Target: methyltransferase domain containing protein from an uncultured Caudovirales phage (possibly a single domain).

Target sequence: MEHFYQHIQGWHNAEDVYSRAVENYPSGSHFVEVGSWRGRSAAHMAVLIANSGKQIKFDCVDTWRGTLNEELHQNDPSVVNDTIYDEFLANMKPVEGYYTAIRMPSVEAAKLYADASLDFVYIDADHEYEGILADIKAWLPKVKPNGGVIAGDDYGHAQGSEGVQRAVREIFGDDFMTNGLGWGKNL

Starting minibinder sequence: MTKEELGKLAFNEFAEETFSALAPDEKLEFVSADLKAEEVGGKLRFPAHLVFKLNGNEYEITKTL

Predicted structure:
């Protein structure tokens, strides 16, 4: 299957991280992406899984409503009209069967998973300190403590990353890695 | 098998895989399913849109069976 995620609107800073996850984990592995939006990163992962021939369960967790304020409502028709989820599903049509879409708030969705059950979790929903901290606290216990990975993105290296940096350091101290624009912890 | 019966089977499979982790005081309810039969490359597929409640809050899942 040819990659098509490059034609989907949005950002994907985790290309190498996603490629390595599919390469390093066997069939029977369980992956979660938190923050899928229009599906650019999700489509990349789904095609990687399809091409690997591995049986990897891949869940996409998002409300697809954004972190709204009045300005965002006024300036983005897809947010105002609540059409982001339909856009995601349309963009993901070629990879039907390679993902599950879970339309829930991140912290609530984490409750669905047994502790120590997930191989790979990628957090890309909120860049504010409180939101990222809540996400790490909710999802970290769900990741396998031996061989699991929890990773995430940070928006804008020069500015806007202070919340993510603070949250990651509060949980992991200096015991984590950076990879491009993101952070990661091998457990 | 009716559409509703197939949707409930899809939800029960999802619940078995996922909801076994829920605490005893958390309440899970199936609400509804909407699914269609599709043929892709000579194989039958069932894109499913599932609605459920967790502790009184309504959520949705999209999965292809």
């Amino acid at each position: 299957m040819e990659h098509f995620y490059q034609h989907i609107q949005g950002w994907h800073n985790a290309e190498d991280v996603y490629s390595r996850a599919v390469e390093n984990y066997p069939s029977g592995s369980h992956f979660v992406e938190v923050g899928s939006w229009r599906g650019r990163s999700a489509a990349h992962m789904a095609v990687l899984i399809a091409n690997s021939g591995k049986q990897i369960k891949f869940d996409c967790v998002d409300t697809w409503r954004g972190t709204l304020n009045e300005e965002l409502h006024q300036n983005d028709p897809s947010v105002v009209n609540d059409t982001i989820y339909d856009e995601f599903l349309a963009n993901m049509k070629p990879v039907e069967g390679y993902y599950t879409a879970i339309r829930m708030p991140s912290v609530e969705a984490a409750k669905l998973y047994a502790d120590a059950s997930l191989d790979f979790v990628y957090i890309d929903a909120d860049h504010e300190y409180e939101g990222i901290l809540a996400d790490i606290k909710a999802w970290l216990p769900k990741v396998k403590p031996n061989g699991g990975v929890i990773a995430g993105d940070d928006y804008g290296h020069a500015q806007g990353s202070e919340g993510v940096q603070r949250a990651v350091r509060e949980i992991f101290g200096d015991d984590f890695m950076t990879n491009g624009l993101g952070w990661g912890k091998n457990l | 098998m009716t559409k509703e019966e197939l949707g409930k089977l899809a939800f029960n499979e999802f619940a078995e895989e996922t909801f076994s982790a829920l605490a005893p005081d958390e309440k899970l309810e199936f609400v509804s399913a909407d699914l269609k039969a599709e043929e892709v490359g000579g194989k039958l597929r069932f894109p499913a849109h599932l609605v459920f409640k967790l502790n009184g809050n309504e959520y949705e899942i999209t999965k292809t069976l």

All structures and changes in binding described here were computed, and none was measured.

## Mutant 1

Arg45→Glu and Leu54→Gln altered the binder's second strand, where Arg45 had grazed target Glu96 and Leu54 had brushed Met104, Glu108 and Leu112. Carrying both swaps, the binder was predicted to interact far more weakly than the parent sequence. No reliable pose emerged, and both were dropped. Charge repulsion near Glu96 or a polar amide beside hydrophobic residues could have been responsible.

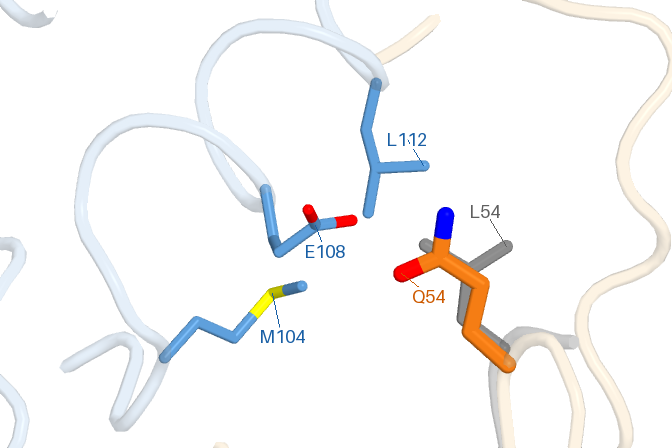
Leu54→Gln near target Met104, Glu108 and Leu112, with the old side chain gray, the new one orange and target residues blue. Only one of the repeated predictions is pictured each time, with dashes for its possible hydrogen bonds; the text goes by what most predictions agree on, which may be fewer bonds.

## Mutant 2

Ala21→Ser replaced a helix residue lying against target Tyr113 and Ala114. Thr62→Ile replaced a third-strand residue that hydrogen-bonded to target Tyr85, touched Leu89 and paired backbones with Ala101. Predicted recognition deteriorated sharply, and the pair was discarded. The binder could not be placed with confidence, perhaps because isoleucine lacks a hydroxyl for Tyr85, although the serine may have contributed.

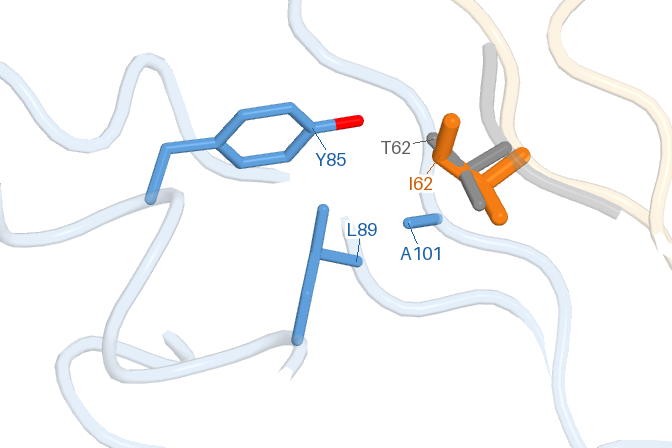
Thr62→Ile with target Tyr85, Leu89 and Ala101.

## Mutant 3

Lys8→Gln changed a helix position without lasting target contact, and Glu26→Phe a loop residue that skimmed target Lys111. In a word, the prediction was worse, and neither was kept. Phe26 still only skimmed Lys111, while binder Ala21 lost target Ala114. Removing an acid near the lysine may have been costly.

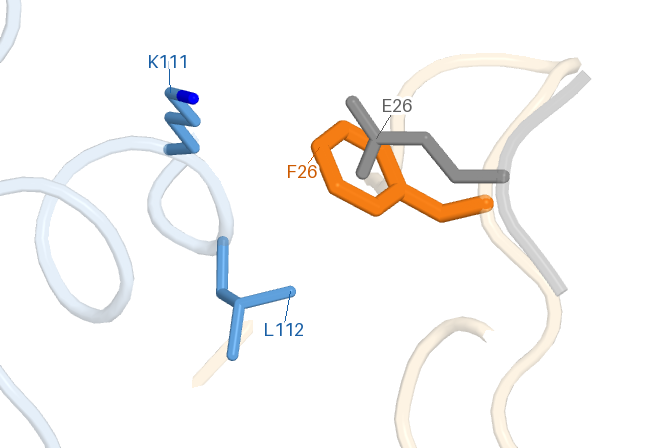
Glu26→Phe with target Lys111 and Leu112.

## Mutant 4

Phe19→Val shrank a helix side chain that had rested on target Leu112. With this swap, the modelled interaction was stronger, and the mutant became the parent sequence. Val19 made no persistent target contact, so the contacts did not explain the gain. The smaller residue may have let the helix settle more favorably.

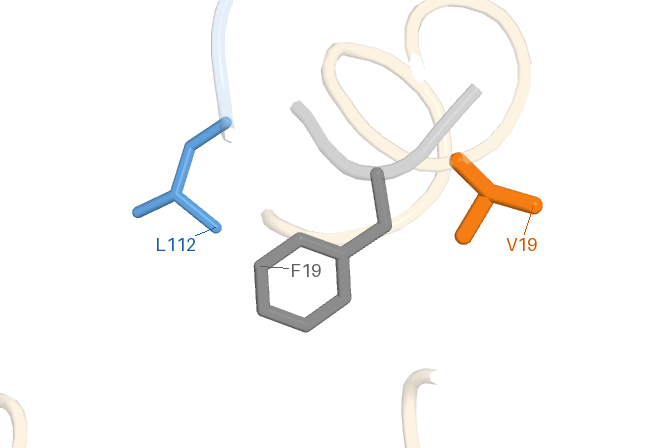
Phe19→Val with target Leu112.

## Mutant 5

Glu13→Ala, in the helix, and Ala37→Val, in the first strand, changed residues with no stable target contact. Recognition was predicted to improve, and both were carried forward. Neither new residue engaged the target, but binder Leu22 gained target Lys111 and binder Phe14 left Ile102. Alanine favors helices and valine strands, so the benefit may have come through the fold.

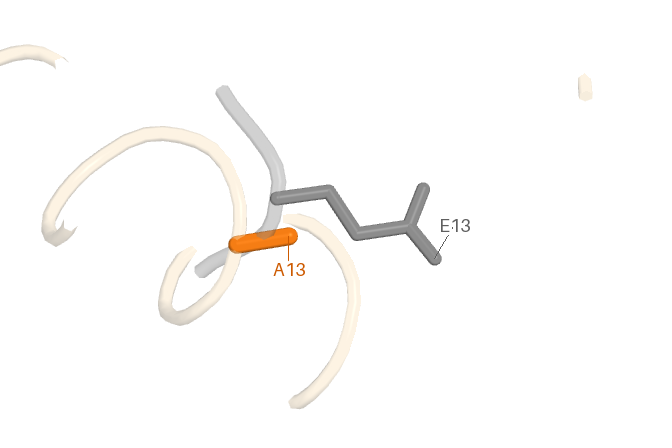
Glu13→Ala, with no target residue close enough to draw.

## Mutant 6

Glu60→Lys and Ile61→Val lay in the third strand. Glu60 had formed a salt bridge and backbone pairing with target Arg103, and Ile61 had leaned on Ile102. The computed verdict was worse, and the parent sequence stood. The pairing and the Ile102 contact survived, but Lys60 put a positive charge beside Arg103, a plausible penalty. Binder Glu17 also lost its salt bridge to target Lys57.

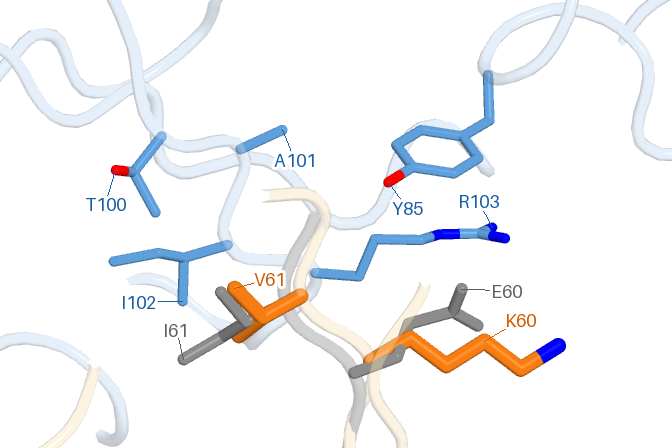
Glu60→Lys and Ile61→Val with target Tyr85 and Thr100 through Arg103.

## Mutant 7

Val19→Phe restored the original ring where valine had made no lasting target contact. The resulting binder was predicted to interact more weakly, so valine stayed. Phe19 again met target Leu112, and binder Thr18 reached Tyr113. Added contact evidently did not guarantee a better prediction.

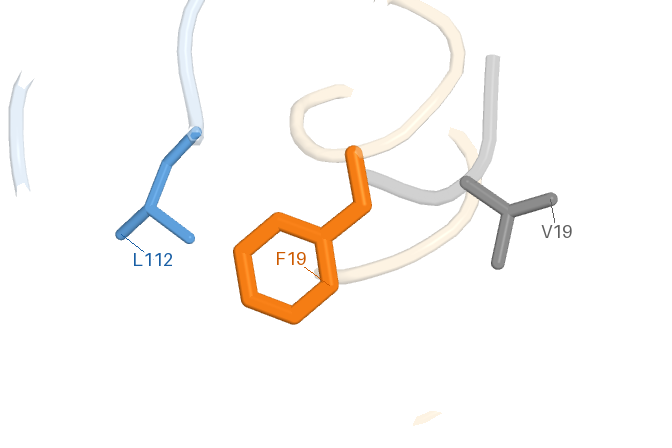
Val19→Phe with target Leu112.

## Mutant 8

Ala21→Glu, Tyr59→Phe and Lys63→Pro replaced residues touching, respectively, target Tyr113 and Ala114, Met104 and Pro105, and Thr100. Modelled recognition fell steeply, and all were dropped. No dependable pose was found. Proline could have distorted the third strand, or glutamate crowded the alanine's site, but the effects were not separable.

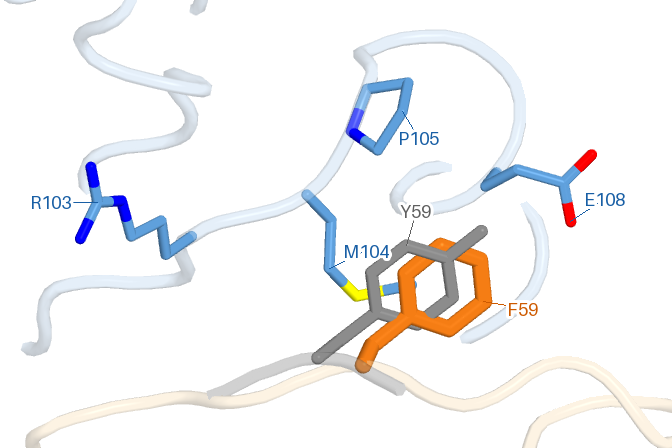
Tyr59→Phe with target Arg103, Met104, Pro105 and Glu108.

## Mutant 9

Ala48→Val enlarged a second-strand residue that had no steady contact with the target. The prediction was essentially neutral, and the parent sequence was retained. Val48 likewise stayed out of the interface, which probably explained the tolerance.

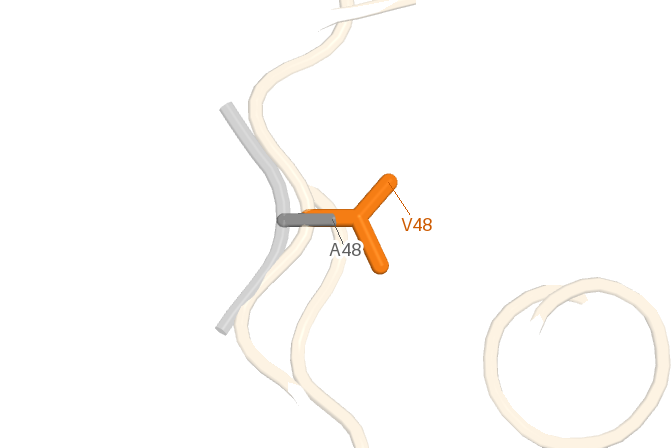
Ala48→Val, with no target residue within drawing range.

## Mutant 10

Ala10→Lys, Phe11→Leu and Glu17→Asp all fell in the helix. Only Glu17 had engaged the target, through a salt bridge to Lys57. Carrying these swaps, the binder formed a much stronger predicted interaction and became the parent sequence. None of the new residues held a target contact, and binder Glu38 lost its salt bridge to target Lys93. However, binder Leu22 and Phe52 now met target Leu112 as Thr18 withdrew. Better hydrophobic packing was a possible cause, though no single swap could be credited.

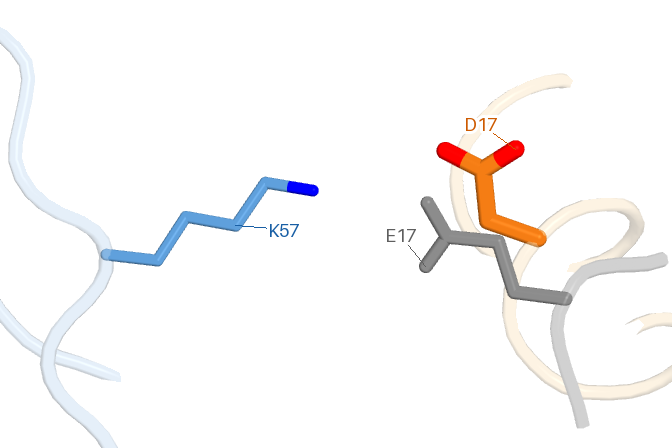
Glu17→Asp with target Lys57.

## Mutant 11

Phe52→Leu removed a second-strand ring that spanned target Met104 and Leu112. Recognition was expected to deteriorate, and phenylalanine was kept. Leu52 reached only Leu112, and binder Ala21 lost target Tyr113, although the helix gained other contacts. Leucine was probably too small to cover this hydrophobic patch.

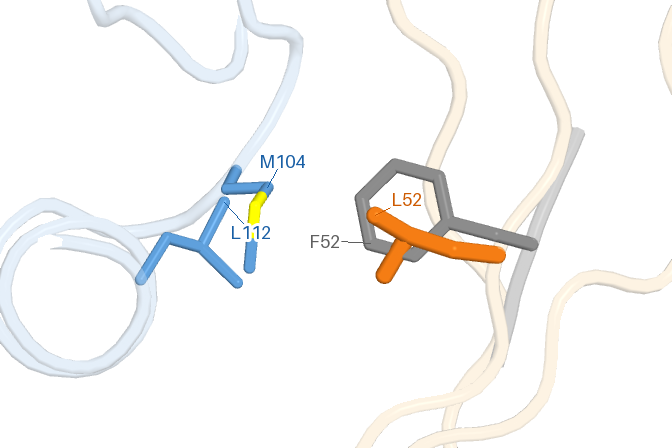
Phe52→Leu with target Met104 and Leu112.

## Mutant 12

Asn57→Gln, Glu60→Leu and Lys63→Arg altered the third strand. Asn57 had grazed target Glu108, Glu60 had salt-bridged Arg103, and Lys63 had hydrogen-bonded to Thr100. The computed result was far worse, and the set was rejected. Gln57 lost contact, whereas Arg63 kept Thr100 and added hydrogen bonds to the target backbone at Gly97 and Tyr99. Leu60 touched Tyr85 and Arg103 but could form no salt bridge, and binder Phe52 left its patch. These losses may have outweighed the gains.

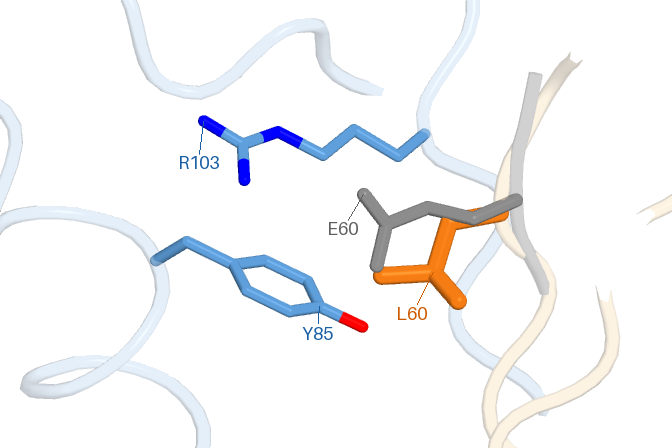
Glu60→Leu with target Tyr85 and Arg103.

## Mutant 13

Glu26→Arg and Ile61→Val changed residues lying against target Lys111 and Ile102, respectively. The mutant's predicted interaction was much weaker than that of the parent sequence, which stood. Both contacts persisted, but binder Ala21, Leu54 and Tyr59 lost target Tyr113, Lys111 and Glu108, respectively. Arginine may have been unwelcome beside the lysine, though valine, also present in mutant 6, could have shared the blame.

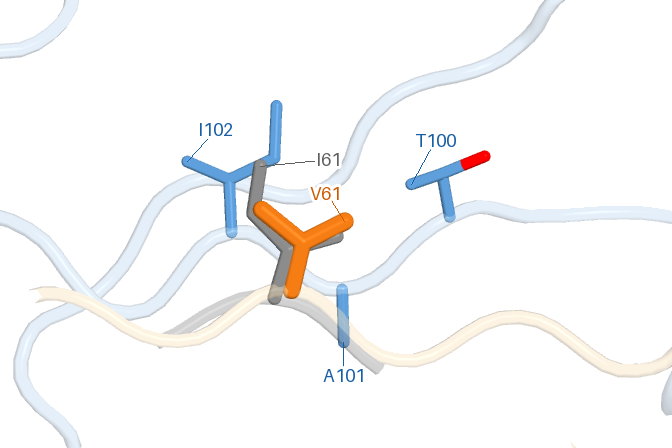
Ile61→Val with target Thr100, Ala101 and Ile102.

## Mutant 14

Leu22→His and Glu26→Lys replaced loop residues that had rested on target Leu112 and Lys111. Predicted recognition worsened greatly, and neither was adopted. His22 still touched Leu112, while Lys26 hydrogen-bonded to the Lys111 backbone but approached target Lys142. Charge repulsion and a more polar partner for Leu112 were both plausible causes.

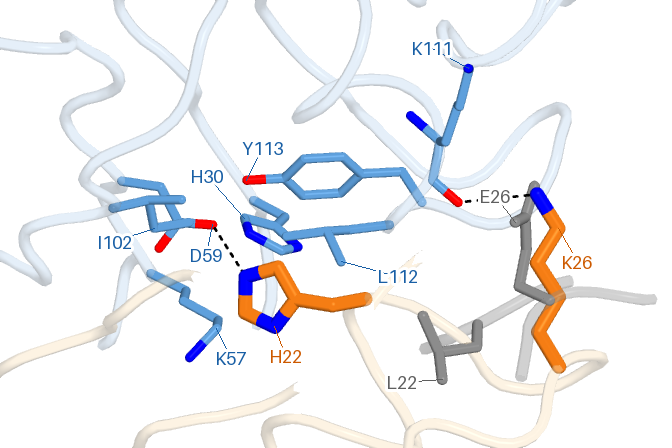
Leu22→His and Glu26→Lys, with the old binder laid onto the new pose, among target residues including Lys111, Leu112 and Tyr113.

## Mutant 15

Asn55→His enlarged a loop residue that had only brushed target Lys111. In brief, the prediction was far worse, and asparagine remained. His55 hydrogen-bonded to target Glu108 and pressed against Lys111, but binder Glu26 and Leu54 both lost that lysine. The ring may have displaced more useful partners.

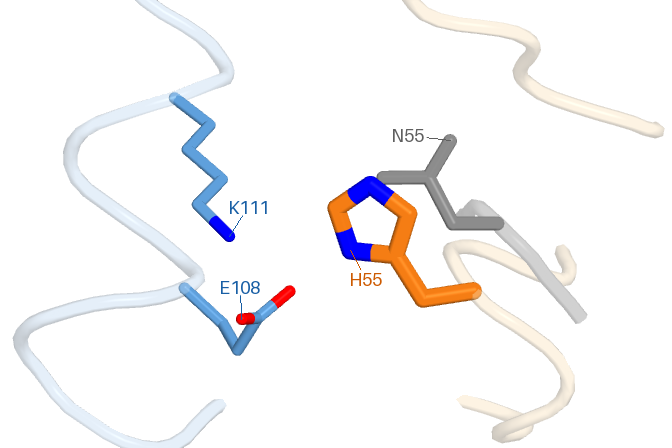
Asn55→His with target Glu108 and Lys111.

## Mutant 16

Lys63→Leu replaced a side chain that had both lain along and hydrogen-bonded to target Thr100. With leucine, the modelled interaction was far weaker, and the swap was dropped. Leu63 touched Thr100 without the hydrogen bond, and binder Thr64 lost target Glu96 and Gly97. The end of the strand had probably loosened.

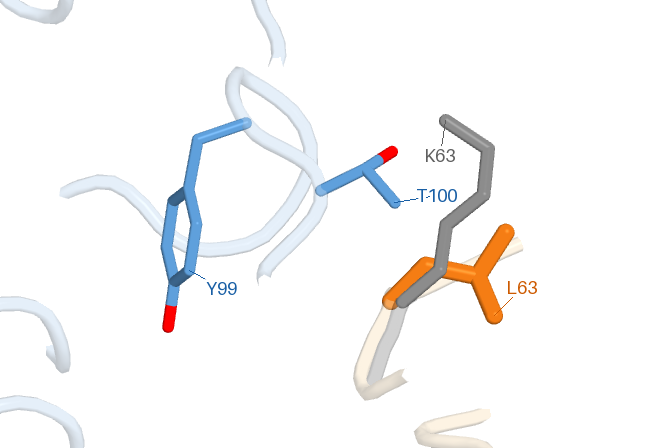
Lys63→Leu with target Tyr99 and Thr100.

## Mutant 17

Glu26→Trp, Glu60→Asp and Lys63→Tyr changed the binder's partners for target Lys111, Arg103 and Thr100, respectively. Recognition was predicted to decline severely, and the parent sequence was kept. No trustworthy pose remained to show why. Aspartate may have been too short for Arg103, or the rings too bulky.

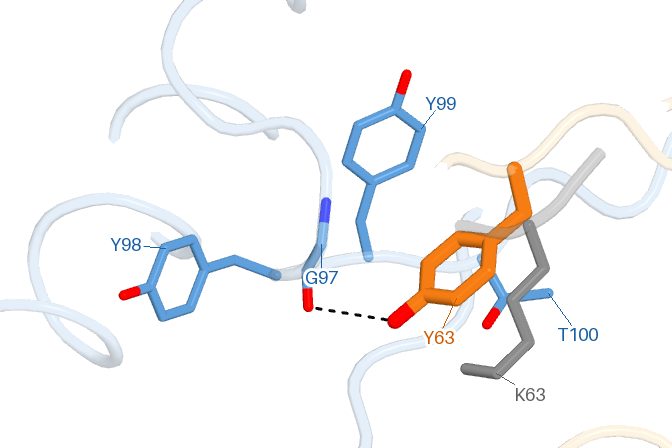
Lys63→Tyr with target Gly97, Tyr98, Tyr99 and Thr100.

## What the predictions favored

Mutant 10 was the best design, with a confidently modelled interface and far better predicted binding than the start. It carried Ala10→Lys, Phe11→Leu, Glu13→Ala, Glu17→Asp, Phe19→Val and Ala37→Val.

Final sequence: MTKEELGKLKLNAFAEDTVSALAPDEKLEFVSADLKVEEVGGKLRFPAHLVFKLNGNEYEITKTL

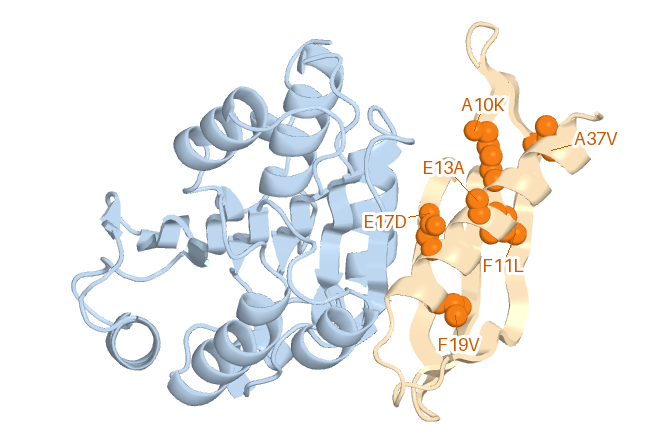
The final complex, with the target pale blue, the binder pale orange and side chains that differ from the start as orange spheres.

The predictions favored a binder strand paired with the target backbone at Ala101 and Arg103. Along it, Glu60 supplied an acid for target Arg103, Ile61 a hydrophobe for Ile102, Thr62 a hydroxyl for Tyr85, and Lys63 and Thr64 hydrogen bonds to Thr100 and Glu96. Beside it, aromatic Phe52 and Tyr59 and aliphatic Leu22 covered the target patch of Met104, Pro105 and Leu112. Small Ala21 fitted against target Tyr113 and Ala114, while Glu26 and Leu54 met Lys111. Single swaps supported Phe52, Lys63, Asn55 and Val19. The other preferences rested on combined swaps or modelled contacts alone.

The predictions disfavored positive charge at binder positions 26 and 60, rings at 19, 26 and 55, and leucine at 52 or 63. Every gain came from swaps whose new side chains made no steady target contact, which favored preserving the interface residues and tuning the scaffold around them.